Biochemist: The target is a universal stress family protein from Oxalobacteraceae: MSYKTIVVYVDASENVGKRIEAAADIALAENAHLIGVAATGVSQFLQDTVSVNRNDPAIAPLLDTLRKRAGVSLEKFDKIADQAGVLSFEHRLIDDDVNGGISLQGAYSDLLVLGQSYPDDPAGANVDTIPYVVLNSGCPVLVVPGTGAYAKIGSKVLIAWNGSMEARRAVHDAIPLLKRAEIVEVAVFNPNSHEGVHGQLPGSDISLYLARHGINIELKEEKSKADVGEALLSLADSMQADLLVMGCYGHSRFRETLLGGVTHTILKSMRLPVLMSH

The starting design is a 68-residue minibinder: SERERIVRRARREVRSIYRDLFGDDGLAELDRRQARIAAYLMRHHRGSIAEFASELMIDFLKLIVARL

Computed backbone of the complex, before any changes:
Amino acid sequence: MSYKTIVVYVDASENVGKRIEAAADIALAENAHLIGVAATGVSQFLQDTVSVNRNDPAIAPLLDTLRKRAGVSLEKFDKIADQAGVLSFEHRLIDDDVNGGISLQGAYSDLLVLGQSYPDDPAGANVDTIPYVVLNSGCPVLVVPGTGAYAKIGSKVLIAWNGSMEARRAVHDAIPLLKRAEIVEVAVFNPNSHEGVHGQLPGSDISLYLARHGINIELKEEKSKADVGEALLSLADSMQADLLVMGCYGHSRFRETLLGGVTHTILKSMRLPVLMSH
Amino acid sequence: SERERIVRRARREVRSIYRDLFGDDGLAELDRRQARIAAYLMRHHRGSIAEFASELMIDFLKLIVARL
């Protein structure tokens, strides 16, 4: 199991360089093809409305400016990917809105790399971009924070485990990273646990599954907390984790969360890279 | 109404492009001018939904062009 195609979204944010470097490091380790993607923000809706009547020539300079700005970001991607020594890379300029454009790129890739949204950096992704892409792309999304000191992604890994389909997908999608980790810890959250019914420990099946992939883990049972997301971030801090792996947006009976309560907390407060799968 | 949905979408998309180019500087003025344009076209525009959307979008984008 390996990543063959990795897509990184490239924007004008202050933290784009770290994001590109993170994607390049993974591409090198996996011998993957790395694709830098920038979107002009010119959605199909905008293109259709501008072209319906006779075009006003005053608009053409704006469209050209948006394409040039995206091009500058892609030039930065090319430079960083080349300097990192990535053997196989390309870039793509997309005439589309950010959310839809990125999600389509995920359909043909094994890993999609995005940056965390910050209110103070409007050149970065909008607050709704990551949730949209996780729900609609069909591939795992690695979210890279703009801040925080982590020397390497995937050396000390924390897995959020509750036995859900989304958690299983997240673990499966993470296997290429988990195989290279020094430490893998699984935090078990299971509100309907029947632990010990047949002598089994909580999370024993996930341990056996990962062991068959050559991945040894440490289990930690976590009692339910008022905020599971904050508990995960605290645990990540205590072990100095450089990657959190989690499932997102399960088919919960709860109607009050559009994003899922845990996922919302993580996206708001994360200080380390997070791999998200739906 | 369909025109109201188009106004909300166009305002959101143009605002996003504006922020990408200029950050928060002048964003409140953009919001005010968009509201004036939308109100005028809602009251006075007589064409199809497609013609309304086109005129609205072009007028909104010209607010960005004026600043370039």

Where do they meet?

Structural biologist: Binder helices 1 and 3 cover a hydrophobic patch formed by target F45, L46, I59, L62 and L66, bordered by polar residues such as S43, D56 and R69. All structures and outcomes here are computed, with no binder made or measured.

Biochemist: The first step combines binder edits E13I, S54Y and L68Y. What happens?

Structural biologist: E13 hydrogen-bonds to target S43, S54 to target N53 and the T49 backbone, and L68 rests against target L62. With the edits, the modelled interface deteriorates sharply. No reliable binding pose emerges. Lost hydrogen bonds or added bulk could be responsible, but no single edit can be blamed.

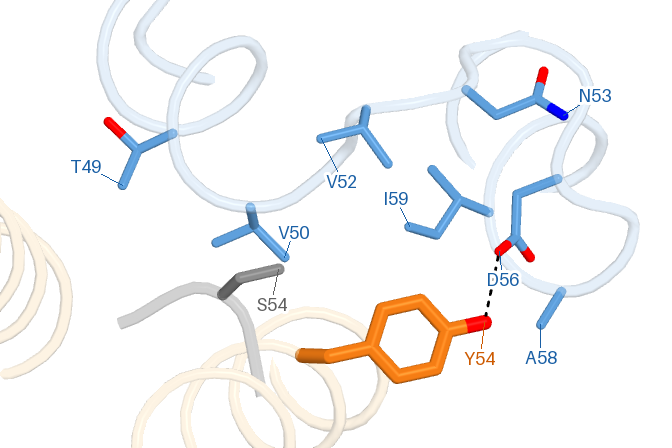
S54Y near target T49 and N53, with the old side chain gray, the new one orange and target residues blue. In every panel, a dashed line is a polar contact in that particular model; only those that persist from model to model count as bonds in the text.

Biochemist: What about A50R, in helix 3?

Structural biologist: A50 only grazes target V52. Predicted binding is essentially unchanged, so alanine stays. The arginine finds no lasting partner on the target.

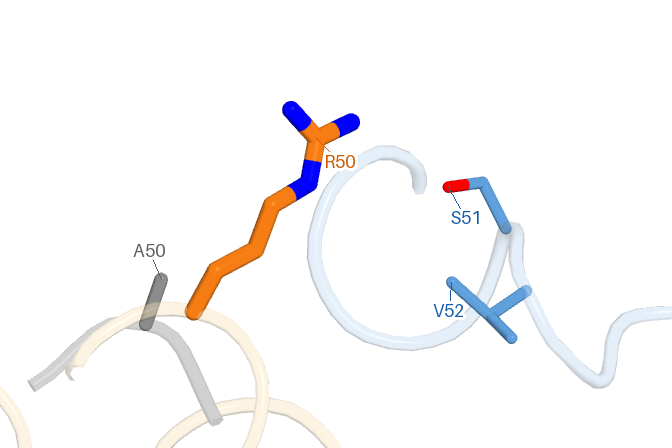
A50R beside target S51 and V52.

Biochemist: And R19K, in helix 1?

Structural biologist: R19 lies against target P122. The modelled interface holds about level, and arginine is retained. Lysine merely brushes target P122 and N126, suggesting that the original packing contributes little.

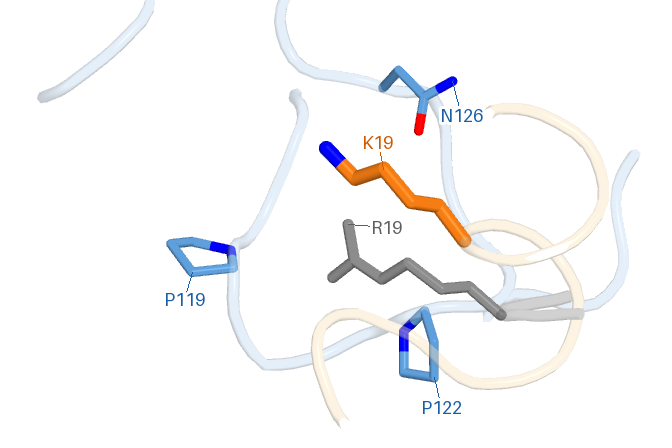
R19K near target P119, P122 and N126.

Biochemist: What does L61W do?

Structural biologist: L61, in helix 3, sits among target L46, I59 and L62. The edit is predicted to destabilize the complex severely. Tryptophan trades target L46 for V42, while binder M57 loses target F45. The large ring probably disturbs the neighbouring packing.

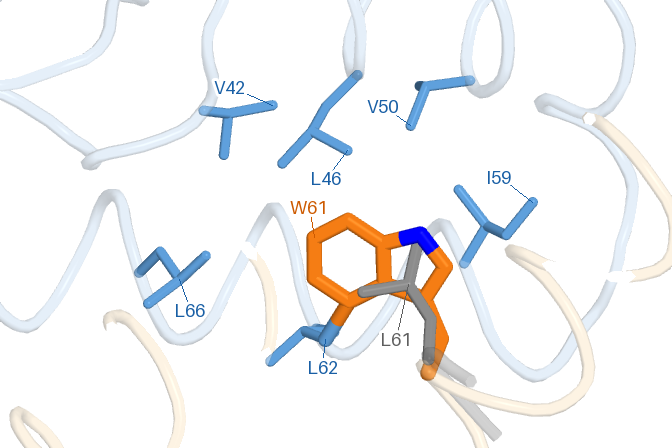
L61W among target V42, L46, I59 and L62.

Biochemist: And a smaller ring, L61F?

Structural biologist: It replaces the same leucine in that hydrophobic cluster, and the variant is predicted to bind more weakly. Phenylalanine keeps leucine's partners and adds target V50, yet binder M57 again loses target F45. Extra contact here seems to come at a neighbour's expense.

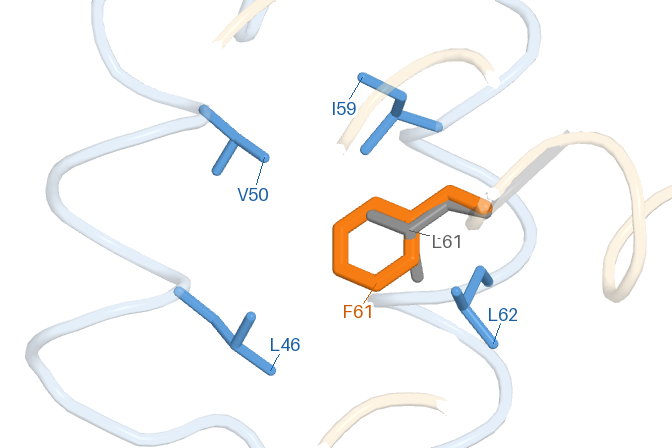
L61F among target L46, V50, I59 and L62.

Biochemist: How do E13D, I17L and L41I fare together?

Structural biologist: In helix 1, E13 bonds to target S43 and I17 touches target L66; L41, in helix 2, has no persistent target contact. The modelled interface improves, making this the current lead. D13 both bonds to and packs against target S43, and L17 spans target G41 and L66.

Binder R19 gains a salt bridge to target D128, and binder D20 exchanges its salt bridge with target R69 for a hydrogen bond to target N126. Binder L21 and L68 lose some packing. Helix 1 may sit better overall, though this step cannot separate the edits.

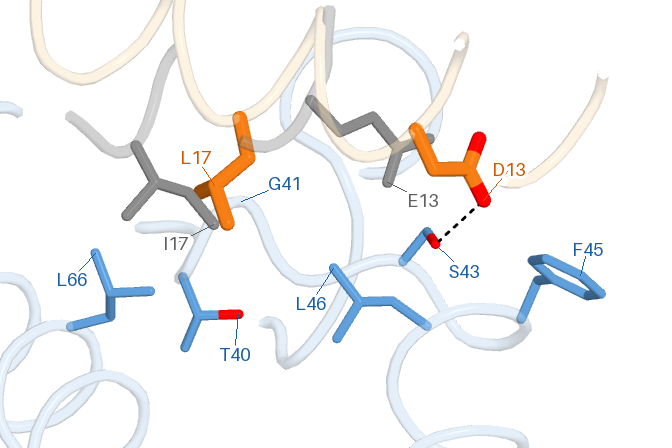
I17L and E13D near target G41, S43 and L66.

Biochemist: What if L17I alone restores the isoleucine?

Structural biologist: L17 touches target G41 and L66. The reversal is predicted to weaken binding. Isoleucine misses target G41, and the links to target D128 from binder R19 and to target N126 from binder D20 disappear, although contacts with target R69 return. Leucine, branching farther from the backbone, probably seats the helix better.

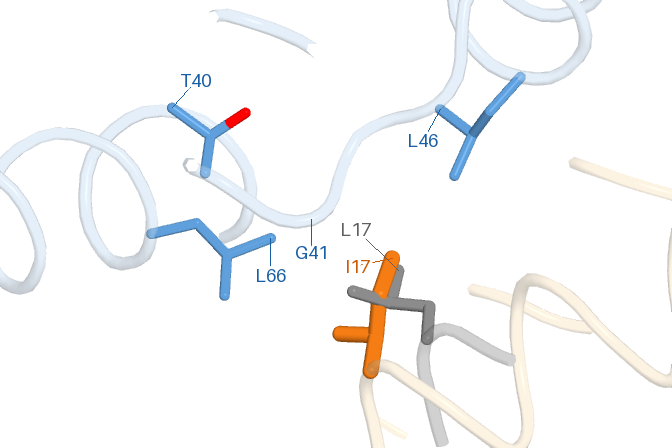
L17I near target G41 and L66.

Biochemist: Back in helix 3, what comes of M57Q?

Structural biologist: M57 nestles against target F45, L46, T49 and V50. The modelled interface deteriorates greatly, and the binder can no longer be placed with confidence. Burying a polar amide against this largely nonpolar surface is probably costly.

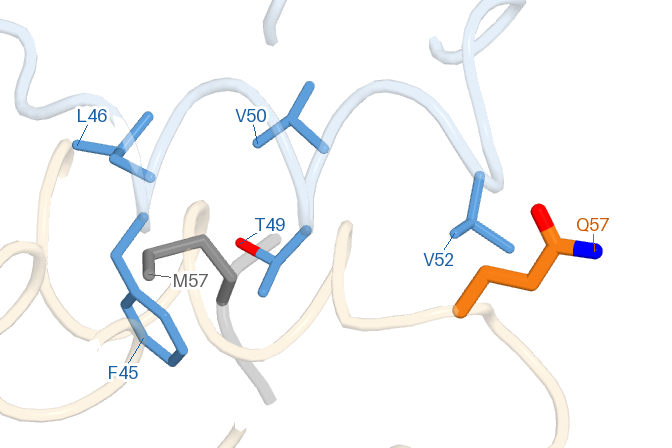
M57Q laid onto the earlier design's pose, near target F45, L46, T49 and V50.

Biochemist: And M57V?

Structural biologist: Methionine starts with those same partners. This variant is predicted to bind more tightly and becomes the current lead. Valine keeps target F45, L46 and T49. Binder A10 now reaches target F45, and binder D13 and V14 reach target L46, while binder A53 and L61 give up some packing. A compact hydrophobic residue may let helix 1 close in.

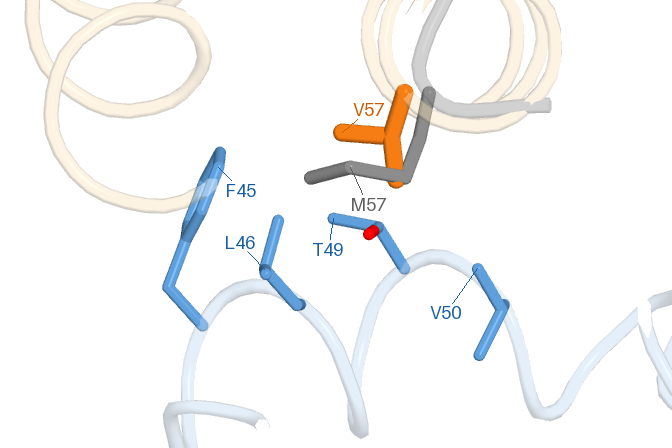
M57V against target F45, L46, T49 and V50.

Biochemist: What happens with S54G?

Structural biologist: S54 hydrogen-bonds to the backbone of target T49. Predicted binding hardly moves, and serine stays. Glycine only skims that threonine, and binder L21 loses target R69, so the hydrogen bond appears dispensable.

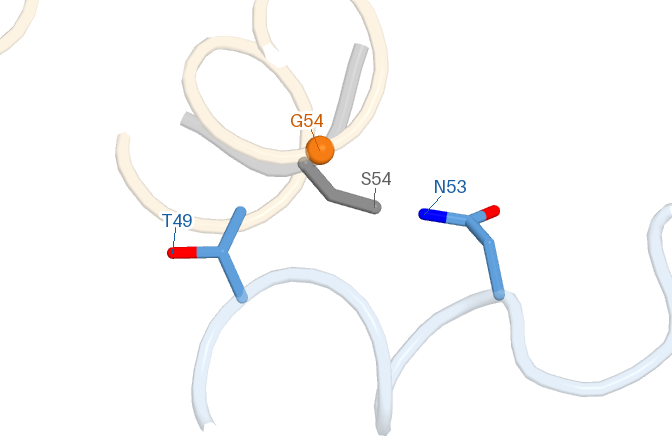
S54G beside target T49 and N53.

Biochemist: How about A10Y, V57I and K62R in one step?

Structural biologist: A10 touches target F45, V57 meets target F45, L46 and T49, and K62 leans on target A58. Together the edits are predicted to destabilize the complex greatly. Those contacts survive and R62 adds a salt bridge to target D56, but binder I64 loses target L62. Crowding near target F45 is possible, though the contacts don't explain so large a loss.

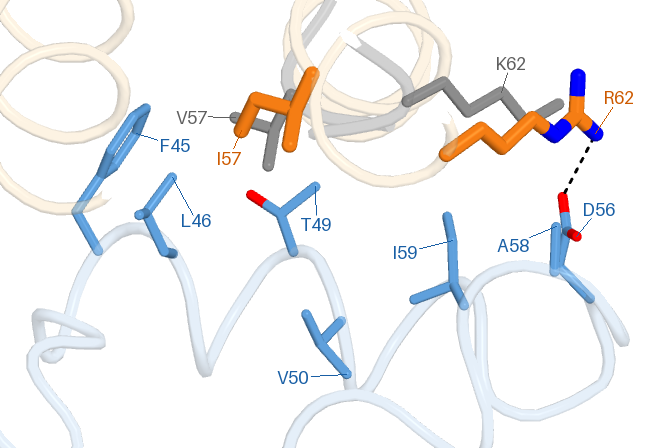
V57I and K62R near target F45, L46, D56 and A58.

Biochemist: And D20V, F22L and L61V?

Structural biologist: D20 hydrogen-bonds to target N126 and, through its backbone, target R69. F22 grazes target P122, and L61 now rests on target I59 and L62. The modelled interface deteriorates. V20 keeps only the backbone bond, L22 remains peripheral, and V61 scarcely reaches its partners. Binder L21 and I64 also lose contacts. Either the missing hydrogen bond or the shorter residue at 61 could matter.

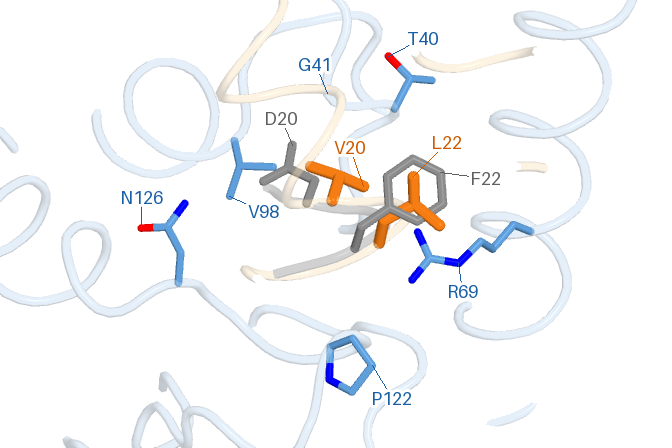
D20V and F22L near target R69, P122 and N126.

Biochemist: What does L61K give?

Structural biologist: It replaces the leucine lying against target I59 and L62, and the design is predicted to bind far more weakly. Lysine keeps target I59 but leaves L62 and forms a salt bridge with target D56. The binder shifts, shedding several helix 1 contacts. The charge pair apparently cannot replace the hydrophobic fit.

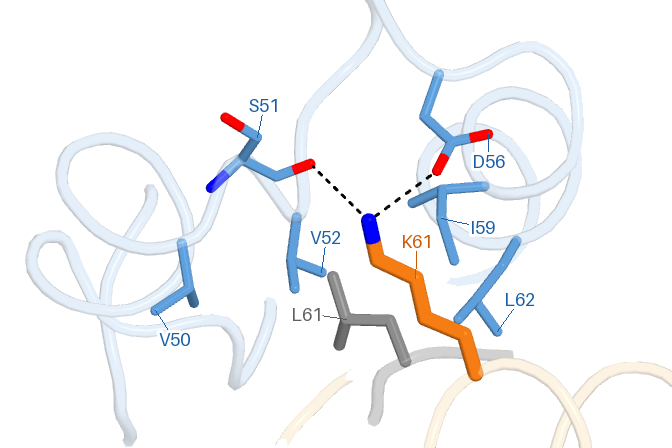
L61K near target D56, I59 and L62.

Biochemist: And L68I, at the binder's C terminus?

Structural biologist: L68 makes only glancing contact with target L62. The predicted stability is much the same, so the current lead stands. Isoleucine is equally marginal, and a new contact between binder I58 and target D56 brings no evident benefit.

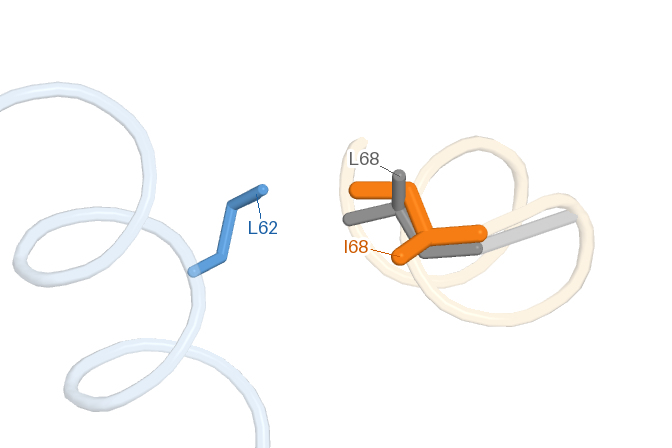
L68I beside target L62.

Biochemist: What follows from L17H, L21S and I64F?

Structural biologist: L17 covers target G41 and L66, L21 meets target L66 and R69, and I64 touches target L62. The modelled interface deteriorates drastically, leaving no dependable pose. Placing polar residues over target L66 is a plausible cause, but the phenylalanine may contribute too.

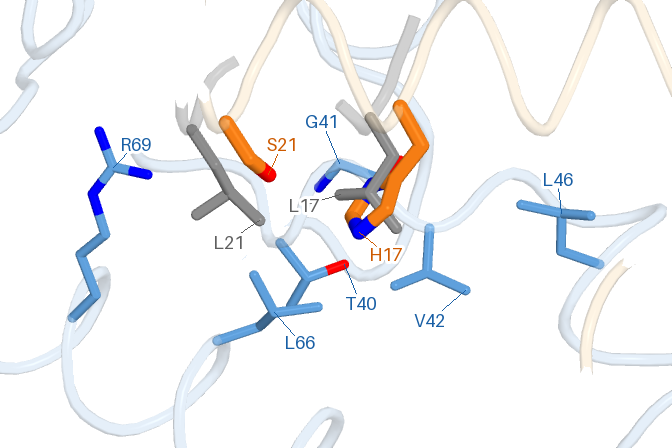
L17H and L21S laid onto the earlier design's pose, near target G41, L66 and R69.

Biochemist: What about returning to glutamate with D13E?

Structural biologist: D13 bonds to target S43 and lies against both it and target L46. The edit is predicted to destabilize the complex. Glutamate keeps the hydrogen bond and touches target F45 and L46, but no longer packs against the serine. The shorter aspartate probably fits this edge more snugly.

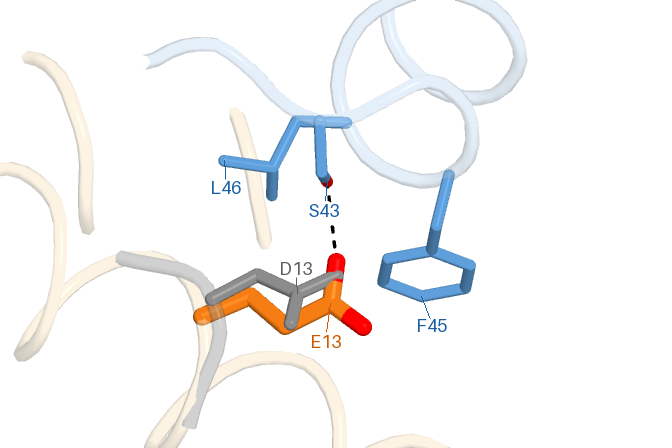
D13E near target S43, F45 and L46.

Biochemist: Which design comes out best overall?

Structural biologist: The one carrying E13D, I17L, L41I and M57V. It is predicted to bind far more tightly than the start, with a confidently modelled interface: SERERIVRRARRDVRSLYRDLFGDDGLAELDRRQARIAAYIMRHHRGSIAEFASELVIDFLKLIVARL

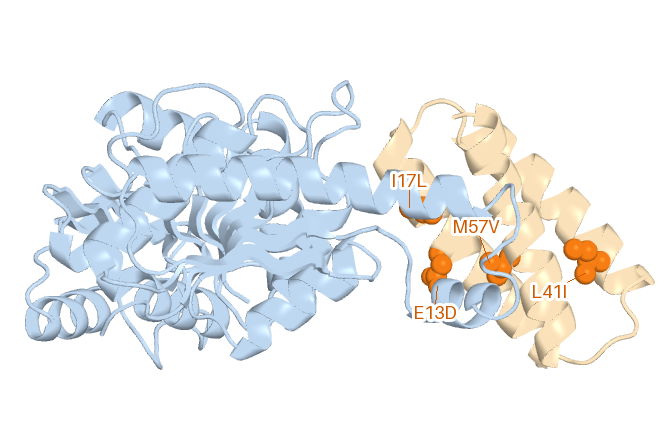
The final complex, with the target pale blue, the binder pale orange and side chains that differ from the start as orange spheres.

Biochemist: So what does this target want from a binder?

Structural biologist: The predictions favor aliphatic side chains of closely matched size: leucine at binder position 17 over target G41 and L66, valine at 57 against target F45, L46 and T49, and leucine at 61 against target I59 and L62. Binder A10, V14, L21, I64 and V65 extend that surface.

At the rim, they favor aspartate at 13 beside target S43. Binder R19 and D20 supply polar links to target D128 and N126, though the value of those links isn't isolated. The single edits at binder positions 50, 54 and 68 make little difference.

They disfavor aromatic rings or lysine at 61, glutamine at 57 and isoleucine at 17. An added salt bridge is not expected to compensate for disturbed hydrophobic packing.